# Designing a minibinder against the acetolactate synthase small subunit

The binder covered a helix and a neighboring strand edge, along with their adjoining loops, on the small subunit of a bacterial acetolactate synthase.

Target sequence: MSAARPAPAADPIGTHAISVFVNNKPGVLVRVALVFARRGFNIESLVVSPGVEDRFSRMTITCSGRRDDLVQVVKQVAKLIDVVHAIDHTRA

Starting 68-residue binder: GPGAIRFTPEAAEILAEIEEAARRDPRLARRLTRRLRRALRRVLGRPVAVDFDPNDPPTYTLRISAVR

The predicted pose of the binder on its target:
């Protein structure tokens, strides 16, 4: 078995947690979910809960994959209509 | 890895119906969770938990996870 030569950009599969703060409006949850679907990203869990004010909701998503792939998903989610913030809490 | 939930177009459509119903018809939203659970399980091949709590509209809680 030959030793694997480390690459400068090694990015193993890991478990990630993402927090998405949204306006509580029809369509926003679906739009977020479709970003994950289009990229083939694997989700372990998704929780939607009320924000402090009822005009907001918080989505908490636990998933697995490479960090570089997750960075792209988070950037895309952050650009969606009705998404206020999207934050990668890996190591939560 | 095993237990990965994937949102197909069908599952996304059902989720959209739940979103709409949560505001007007929480009982319908709760019943639609059965459809969503089935659609997700069909792709995953393992049980999927989908739990909906209507609270007071427009707020609600929705939990989706792969079951061990």
């Amino acid at each position: 078995m030959s030793a694997a030569r480390p690459a400068p950009a090694a990015d193993p599969i890991g478990t990630h947690a993402i927090s998405v703060f949204v306006n509580n409006k029809p369509g926003v949850l679906v739009r977020v979910a479709l970003v994950f679907a289009r990229r083939g990203f694997n989700i372990e869990s998704l929780v939607v809960s009320p924000g402090v004010e009822d005009r907001f909701s918080r989505m908490t998503i636990t998933c697995s994959g490479r960090r570089d792939d997750l960075v792209q998903v988070v950037k895309q989610v952050a650009k969606l209509i009705d998404v206020v913030h999207a934050i990668d809490h890996t190591r939560a | 890895g095993p237990g990965a939930i994937r949102f197909t177009p069908e599952a996304a459509e059902i989720l959209a119906e739940i979103e709409e119903a949560a505001r007007r018809d929480p009982r319908l939203a709760r019943r639609l969770t059965r459809r969503l659970r089935r659609a997700l399980r069909r792709v995953l091949g393992r049980p999927v938990a989908v739990d909906f709590d209507p609270n007071d509209p427009p707020t609600y809680t929705l939990r989706i996870s792969a079951v061990r």

The target's helix presented Leu29, Val30, Ala33 and Leu34, just after a loop containing Pro26 and Gly27, and its strand ran from Asn42 to Pro50. The binder met this surface with its N-terminal loop, first helix and C-terminal strand.

All structures and effects here were computed, with predicted models evaluated at the interface, and nothing was measured. Each variant was compared with the baseline, meaning the best design up to that point.

## 1. A12S

A12S lowered predicted affinity. Ala12, in the binder's first helix, had rested against target Leu34, whereas serine only grazed Val30. The binder also lost contacts with target Pro26 and Asn24. A hydroxyl probably suited this nonpolar patch less well than a plain methyl group.

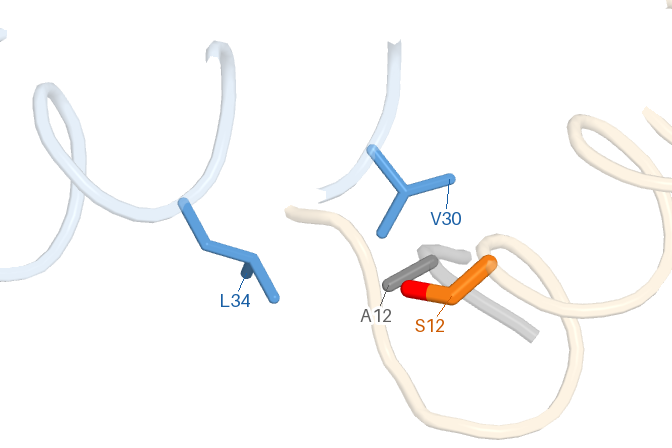
A12S beside target Val30 and Leu34, with the old side chain in gray, the new one in orange and target residues in blue. Throughout, dashed lines are the polar contacts of just the one model drawn; the text goes by what most predictions agree on, which may be fewer bonds.

## 2. G3E/E19V/L44N/D56S

The predicted effect of G3E/E19V/L44N/D56S was strongly negative. Binder Glu19 had hydrogen-bonded to the backbone of target Gly27, Val28 and Leu29. Valine, whose side chain cannot do that, lay against Leu29 and Val48 in a shifted pose. Binder Glu3 just brushed target Ile43, and positions 44 and 56 stayed off the interface. The lost bonds were a plausible cause, though four swaps came together.

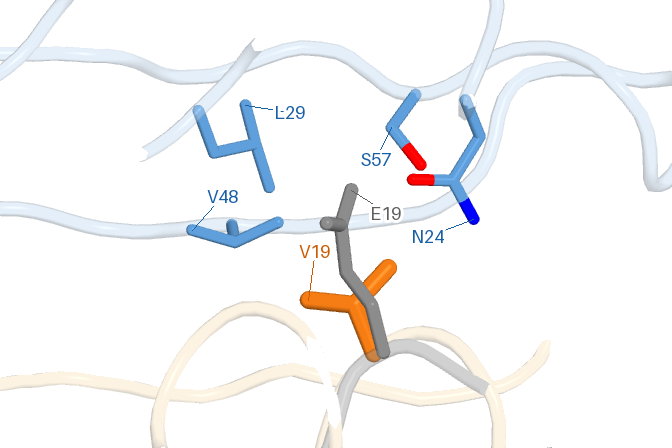
E19V near target Asn24, Leu29 and Val48, with the old binder laid onto the new pose.

## 3. A4K/I5V/R6L/E19N

A4K/I5V/R6L/E19N was computed to be highly unfavorable, and no reliable binding arrangement emerged. In the baseline, binder Ala4, Ile5 and Arg6 had engaged target Asn42, Ile43 and Gly40, respectively. The variant altered that whole stretch and Glu19 at once, so no single swap could be blamed.

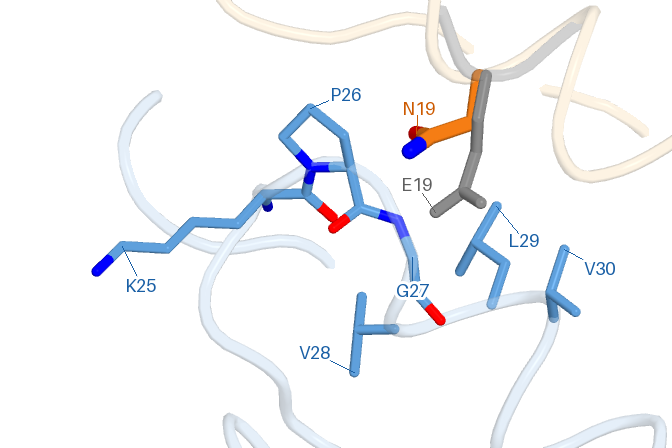
E19N near target residues Lys25 to Val30, with the variant laid onto the earlier design's pose.

## 4. R23H

With R23H, predicted affinity was higher. Arg23, in the loop after the binder's first helix, had touched only target Pro26. Histidine kept that contact and also lay against Asn24 and hydrogen-bonded to it. Its compact polar ring may have fitted this loop better than a long, flexible arginine. The variant became the baseline.

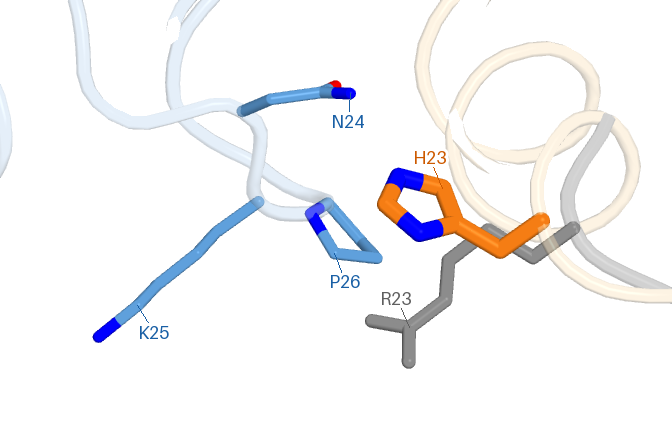
R23H beside target Asn24, Lys25 and Pro26.

## 5. G1S/G3D/A4G/P57A

G1S/G3D/A4G/P57A had a positive predicted effect. Binder positions 1 and 57 had no stable target contact before or after. Asp3 grazed target Asn42 where glycine had grazed Ile43 and Glu44, and Gly4 touched Asn42 more lightly than alanine had.

Meanwhile, binder Arg6 settled against target Gly40 and regained a hydrogen bond to its backbone, while His23 lost its contacts with Asn24 and Pro26. A more flexible N-terminal loop may have helped position Arg6, but no swap was isolated. All four were carried forward, along with R23H.

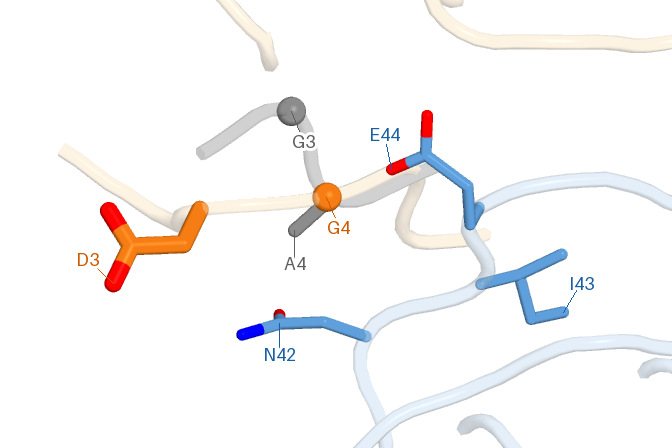
A4G and G3D near target Asn42, Ile43 and Glu44.

## 6. P2S/E19Q/Y60M/L62Y

Predicted affinity was far lower with P2S/E19Q/Y60M/L62Y, which could not be placed reliably on the target. Binder Tyr60 and Leu62 had both leaned on target Val48, and Pro2 had skimmed Asn42. Glu19 had been bonding to the target backbone from Gly27 through Val30. Glutamine keeps glutamate's length but lacks its charge, which may have mattered, although the other swaps could also have been responsible.

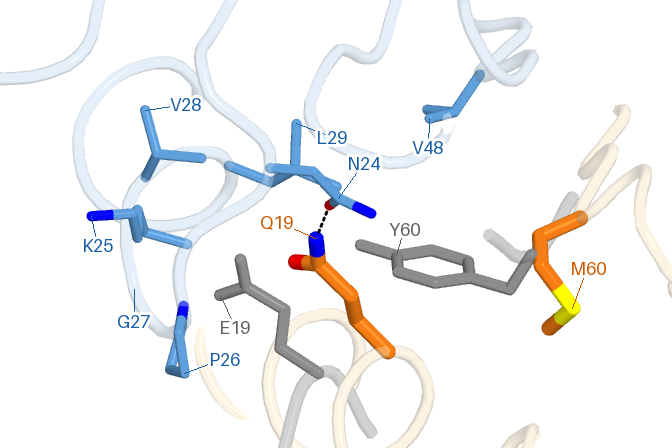
E19Q and Y60M near target residues Asn24 to Leu29 and Val48.

## 7. I5L

I5L was computed to be unfavorable. Like isoleucine, leucine at this binder loop position contacted target Ile43 and made a backbone hydrogen bond with it. Farther away, binder Ala16 lost touch with target Val30. Isoleucine's beta branch may have held the extended backbone better, but the local contacts did not explain the difference.

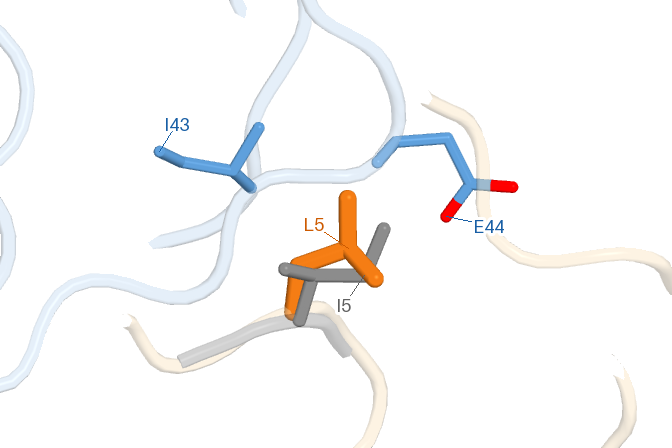
I5L beside target Ile43 and Glu44.

## 8. A66L

The predicted effect of A66L was negative. This binder strand position kept its backbone pairing with target Glu44, and leucine added side-chain contact with the same residue. However, binder Pro58 lost its backbone hydrogen bond to target Asn24. Nonpolar bulk beside a charged glutamate presumably offered little in return.

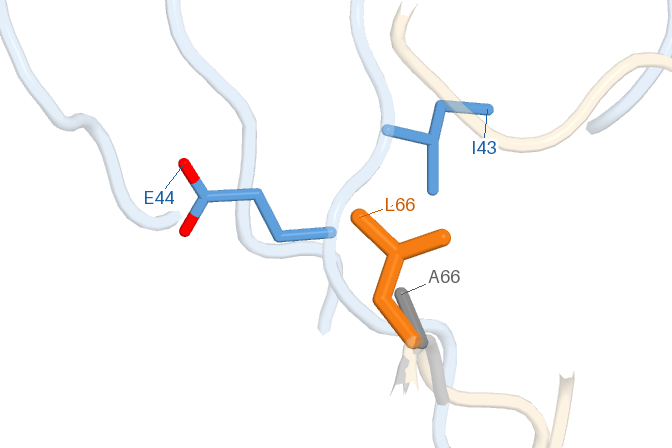
A66L beside target Ile43 and Glu44.

## 9. L44T

L44T sharply reduced predicted affinity. Neither leucine nor threonine at this position in the binder's second helix had a lasting target contact, yet binder Arg6 lost its hydrogen bonds to target Gly40 and Asn42. The effect appeared indirect: Leu44 may have supported the binder's fold in a way that a smaller, more polar residue could not.

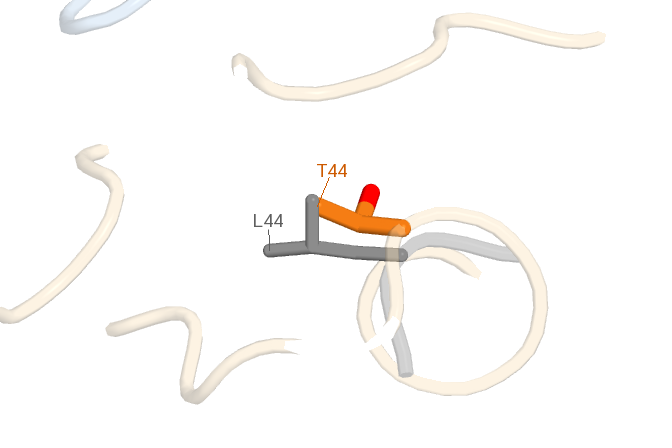
L44T in the binder, with no target residue close enough to be drawn.

## 10. I64N

I64N was computed to be strongly unfavorable, leaving no dependable model of the complex. Binder Ile64 had paired with target Leu46 through the backbone. Asparagine has the same backbone groups, so the likelier problem was its polar side chain and weaker preference for strands.

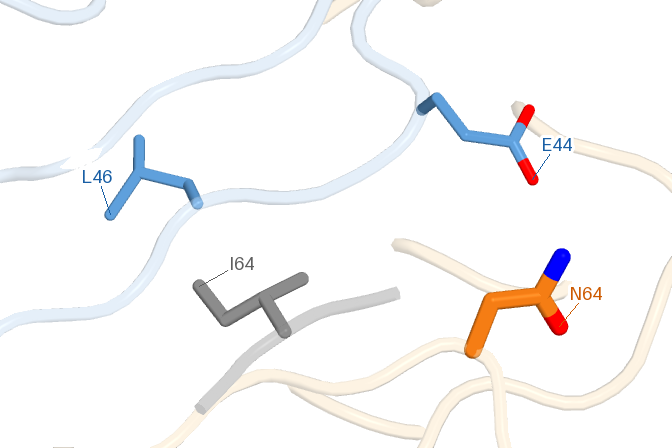
I64N near target Glu44 and Leu46, with the variant laid onto the earlier design's pose.

## 11. E19L

With E19L, predicted affinity fell a long way. The binder adopted a different pose, in which Leu19 touched only target Val30, and the hydrogen bonds to Gly27 through Val30 were gone. A helix's first turn exposes backbone NH groups and a partial positive charge, so glutamate had probably been capping the target helix. That reading also fitted the variants containing valine, asparagine or glutamine here.

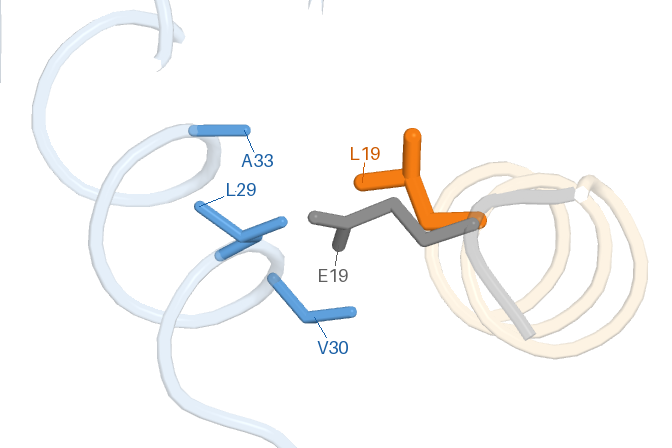
E19L near target Leu29, Val30 and Ala33, with the old binder laid onto the new pose.

## 12. R6A

R6A had a large negative predicted effect. Binder Arg6 had lain against target Gly40 and hydrogen-bonded to both its backbone and Asn42, while alanine made no lasting contact. Binder Ala16, Glu19 and Pro58 each lost an interaction too, suggesting that arginine's long reach and hydrogen-bond donors had helped seat the whole binder.

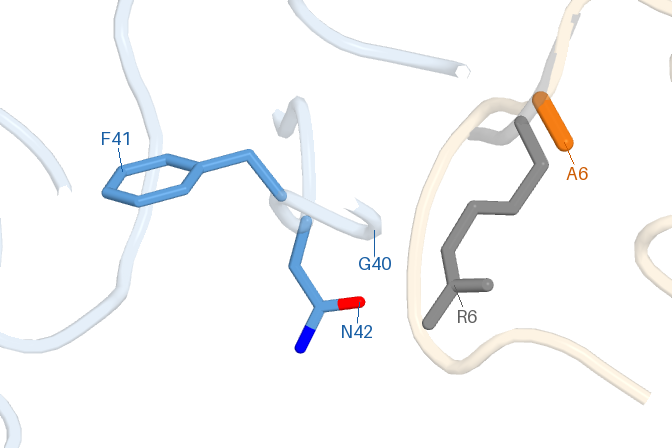
R6A near target Gly40, Phe41 and Asn42.

## 13. A16W

Predicted affinity was essentially unchanged by A16W. Both alanine and tryptophan at this binder helix position contacted target Val30. There was apparently room for the large ring, but it found no additional partner. The baseline kept Ala16.

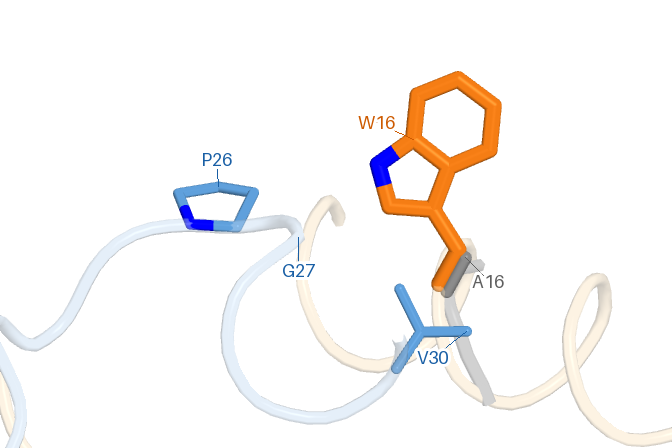
A16W near target Pro26, Gly27 and Val30.

## 14. F7Y

F7Y was computed to be very unfavorable. Binder Phe7 had bridged the target's helix and strand by touching Ala33 and Ile43, but tyrosine kept only Ile43. Next to it, Ile5 lost its packing against target Ile43, and Arg6 came away from Gly40. The added hydroxyl probably fitted poorly in this nonpolar groove and displaced the loop.

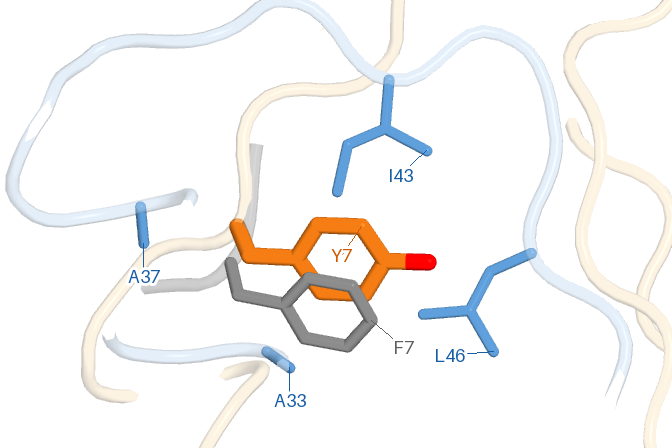
F7Y among target Ala33, Ala37, Ile43 and Leu46.

## 15. P58K/Y60V/T61V/R63V

The predicted effect of P58K/Y60V/T61V/R63V was strongly negative. Binder Lys58 kept the backbone bond to target Asn24 and added a salt bridge with Asp54. Val61 met target Pro50 more firmly than threonine had, and Val63 retained the contact with Val47. However, Val60 only skimmed target Val48, where tyrosine had sat firmly, and binder Thr59 lost Asp54. Removing the aromatic ring may have outweighed the gains, though that swap was not tested alone.

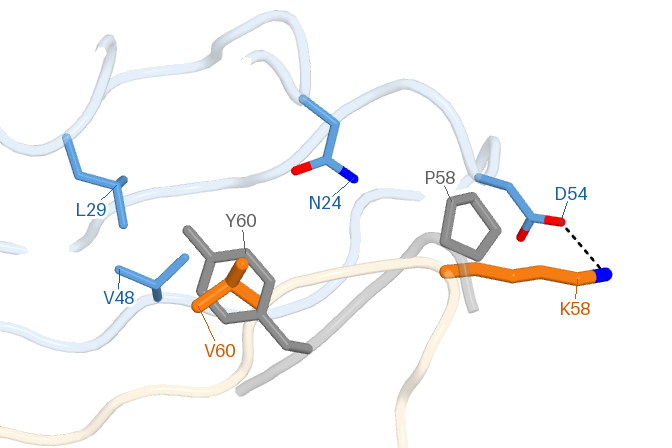
Y60V and P58K near target Asn24, Leu29, Val48 and Asp54.

## 16. P58R/Y60W/T61L/I64Q

P58R/Y60W/T61L/I64Q gave much lower predicted affinity and no trustworthy placement. These binder positions had lined the target from Leu46 to Pro50 and reached Asn24 and Asp54. A polar residue at position 64 echoed I64N, but the three bulkier replacements could have contributed.

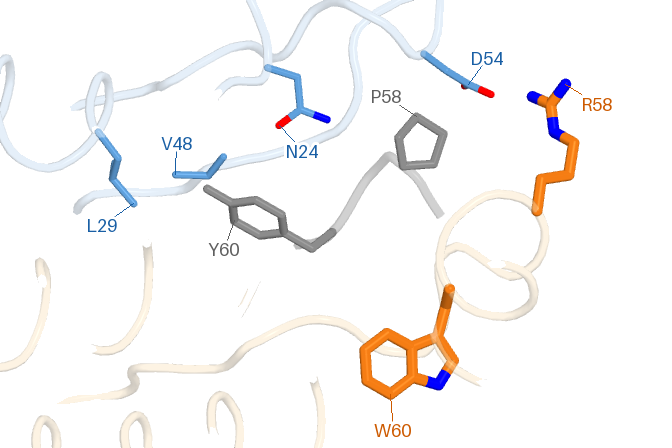
Y60W and P58R near target Asn24, Leu29, Val48 and Asp54, with the variant laid onto the earlier design's pose.

## 17. I5Q/R6K/A16Q/I64D

I5Q/R6K/A16Q/I64D was computed to be highly unfavorable, and the binder's position on the target was unresolved. Glutamines replaced the nonpolar binder residues facing target Ile43 and Val30, while aspartate put a charge in the strand opposite Leu46. With so much changed, the variant could not show whether lysine alone could stand in for Arg6.

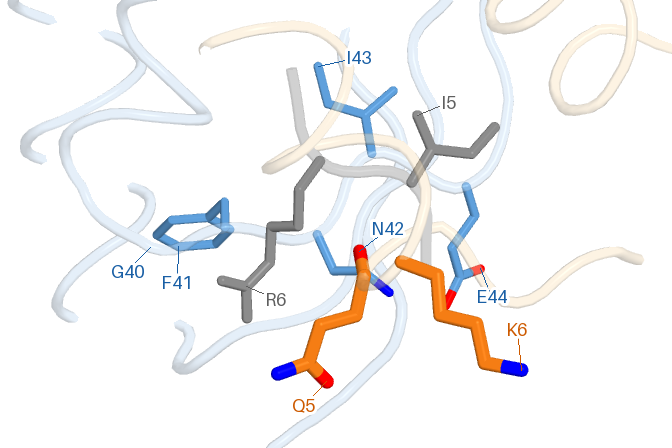
I5Q and R6K near target residues Gly40 to Glu44.

## 18. F7L

Predicted affinity dropped steeply with F7L. Leucine kept target Ile43 but traded Ala33 for Ala37. Although binder Ile64 gained contact with target Leu46, Leu15 lost Val30, and Glu19 lost its bonds to Val28 and Leu29. Together with F7Y, this suggested that the groove needed phenylalanine's shape as well as its nonpolar character.

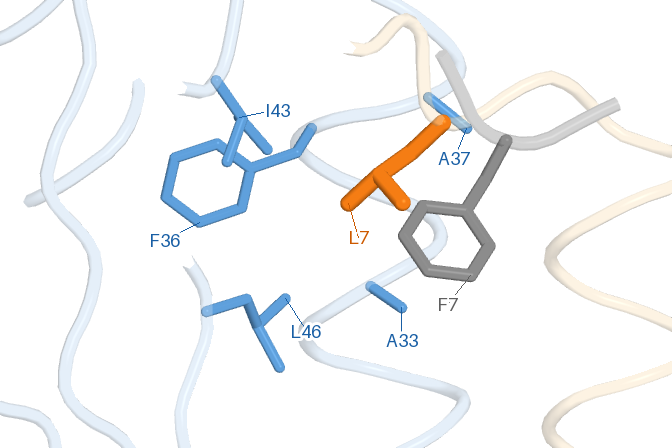
F7L among target Ala33, Phe36, Ala37, Ile43 and Leu46.

## The final design

The best design was variant 5, carrying G1S/G3D/A4G/R23H/P57A. It had higher predicted affinity than the starting binder and a confidently modelled interface.

Final sequence: SPDGIRFTPEAAEILAEIEEAAHRDPRLARRLTRRLRRALRRVLGRPVAVDFDPNDAPTYTLRISAVR

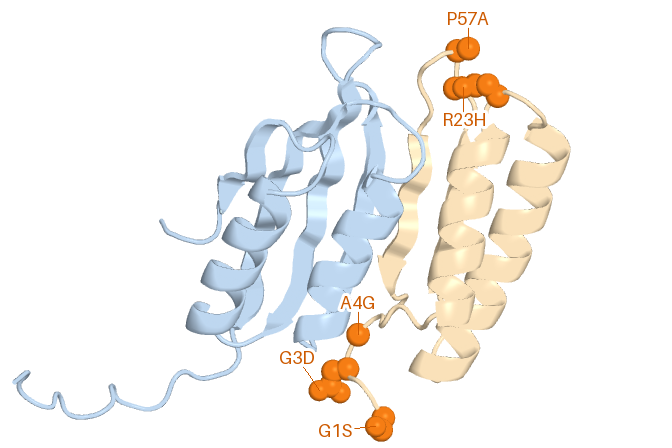
The final complex, with the target in pale blue, the binder in pale orange and side chains that differ from the start as orange spheres.

## What this target wants from a binder

The predictions favored a glutamate at binder position 19 to meet the backbone at the start of the target helix, an arginine at 6 to reach target Gly40 and Asn42, and a phenylalanine at 7 between target Ala33 and Ile43. They also favored backbone pairing of binder residues 62, 64 and 66 with target Val48, Leu46 and Glu44, with a nonpolar strand former such as isoleucine at 64.

Around these anchors, the models preferred binder Ile5 against target Ile43, Ala12 against Leu34, and a small residue at 66. Binder Leu15 covered target Leu29 and Val30, and Tyr60 covered Val48, although neither was tested alone. The gains came at the margins, from His23 and a group of terminal and loop swaps.

The predictions argued against adding hydroxyls at binder positions 7 and 12, making position 64 polar, or replacing the fold's Leu44 with a polar residue. Extra bulk brought no predicted benefit at 16 or 66, and a new contact was a poor guide when established ones were lost elsewhere.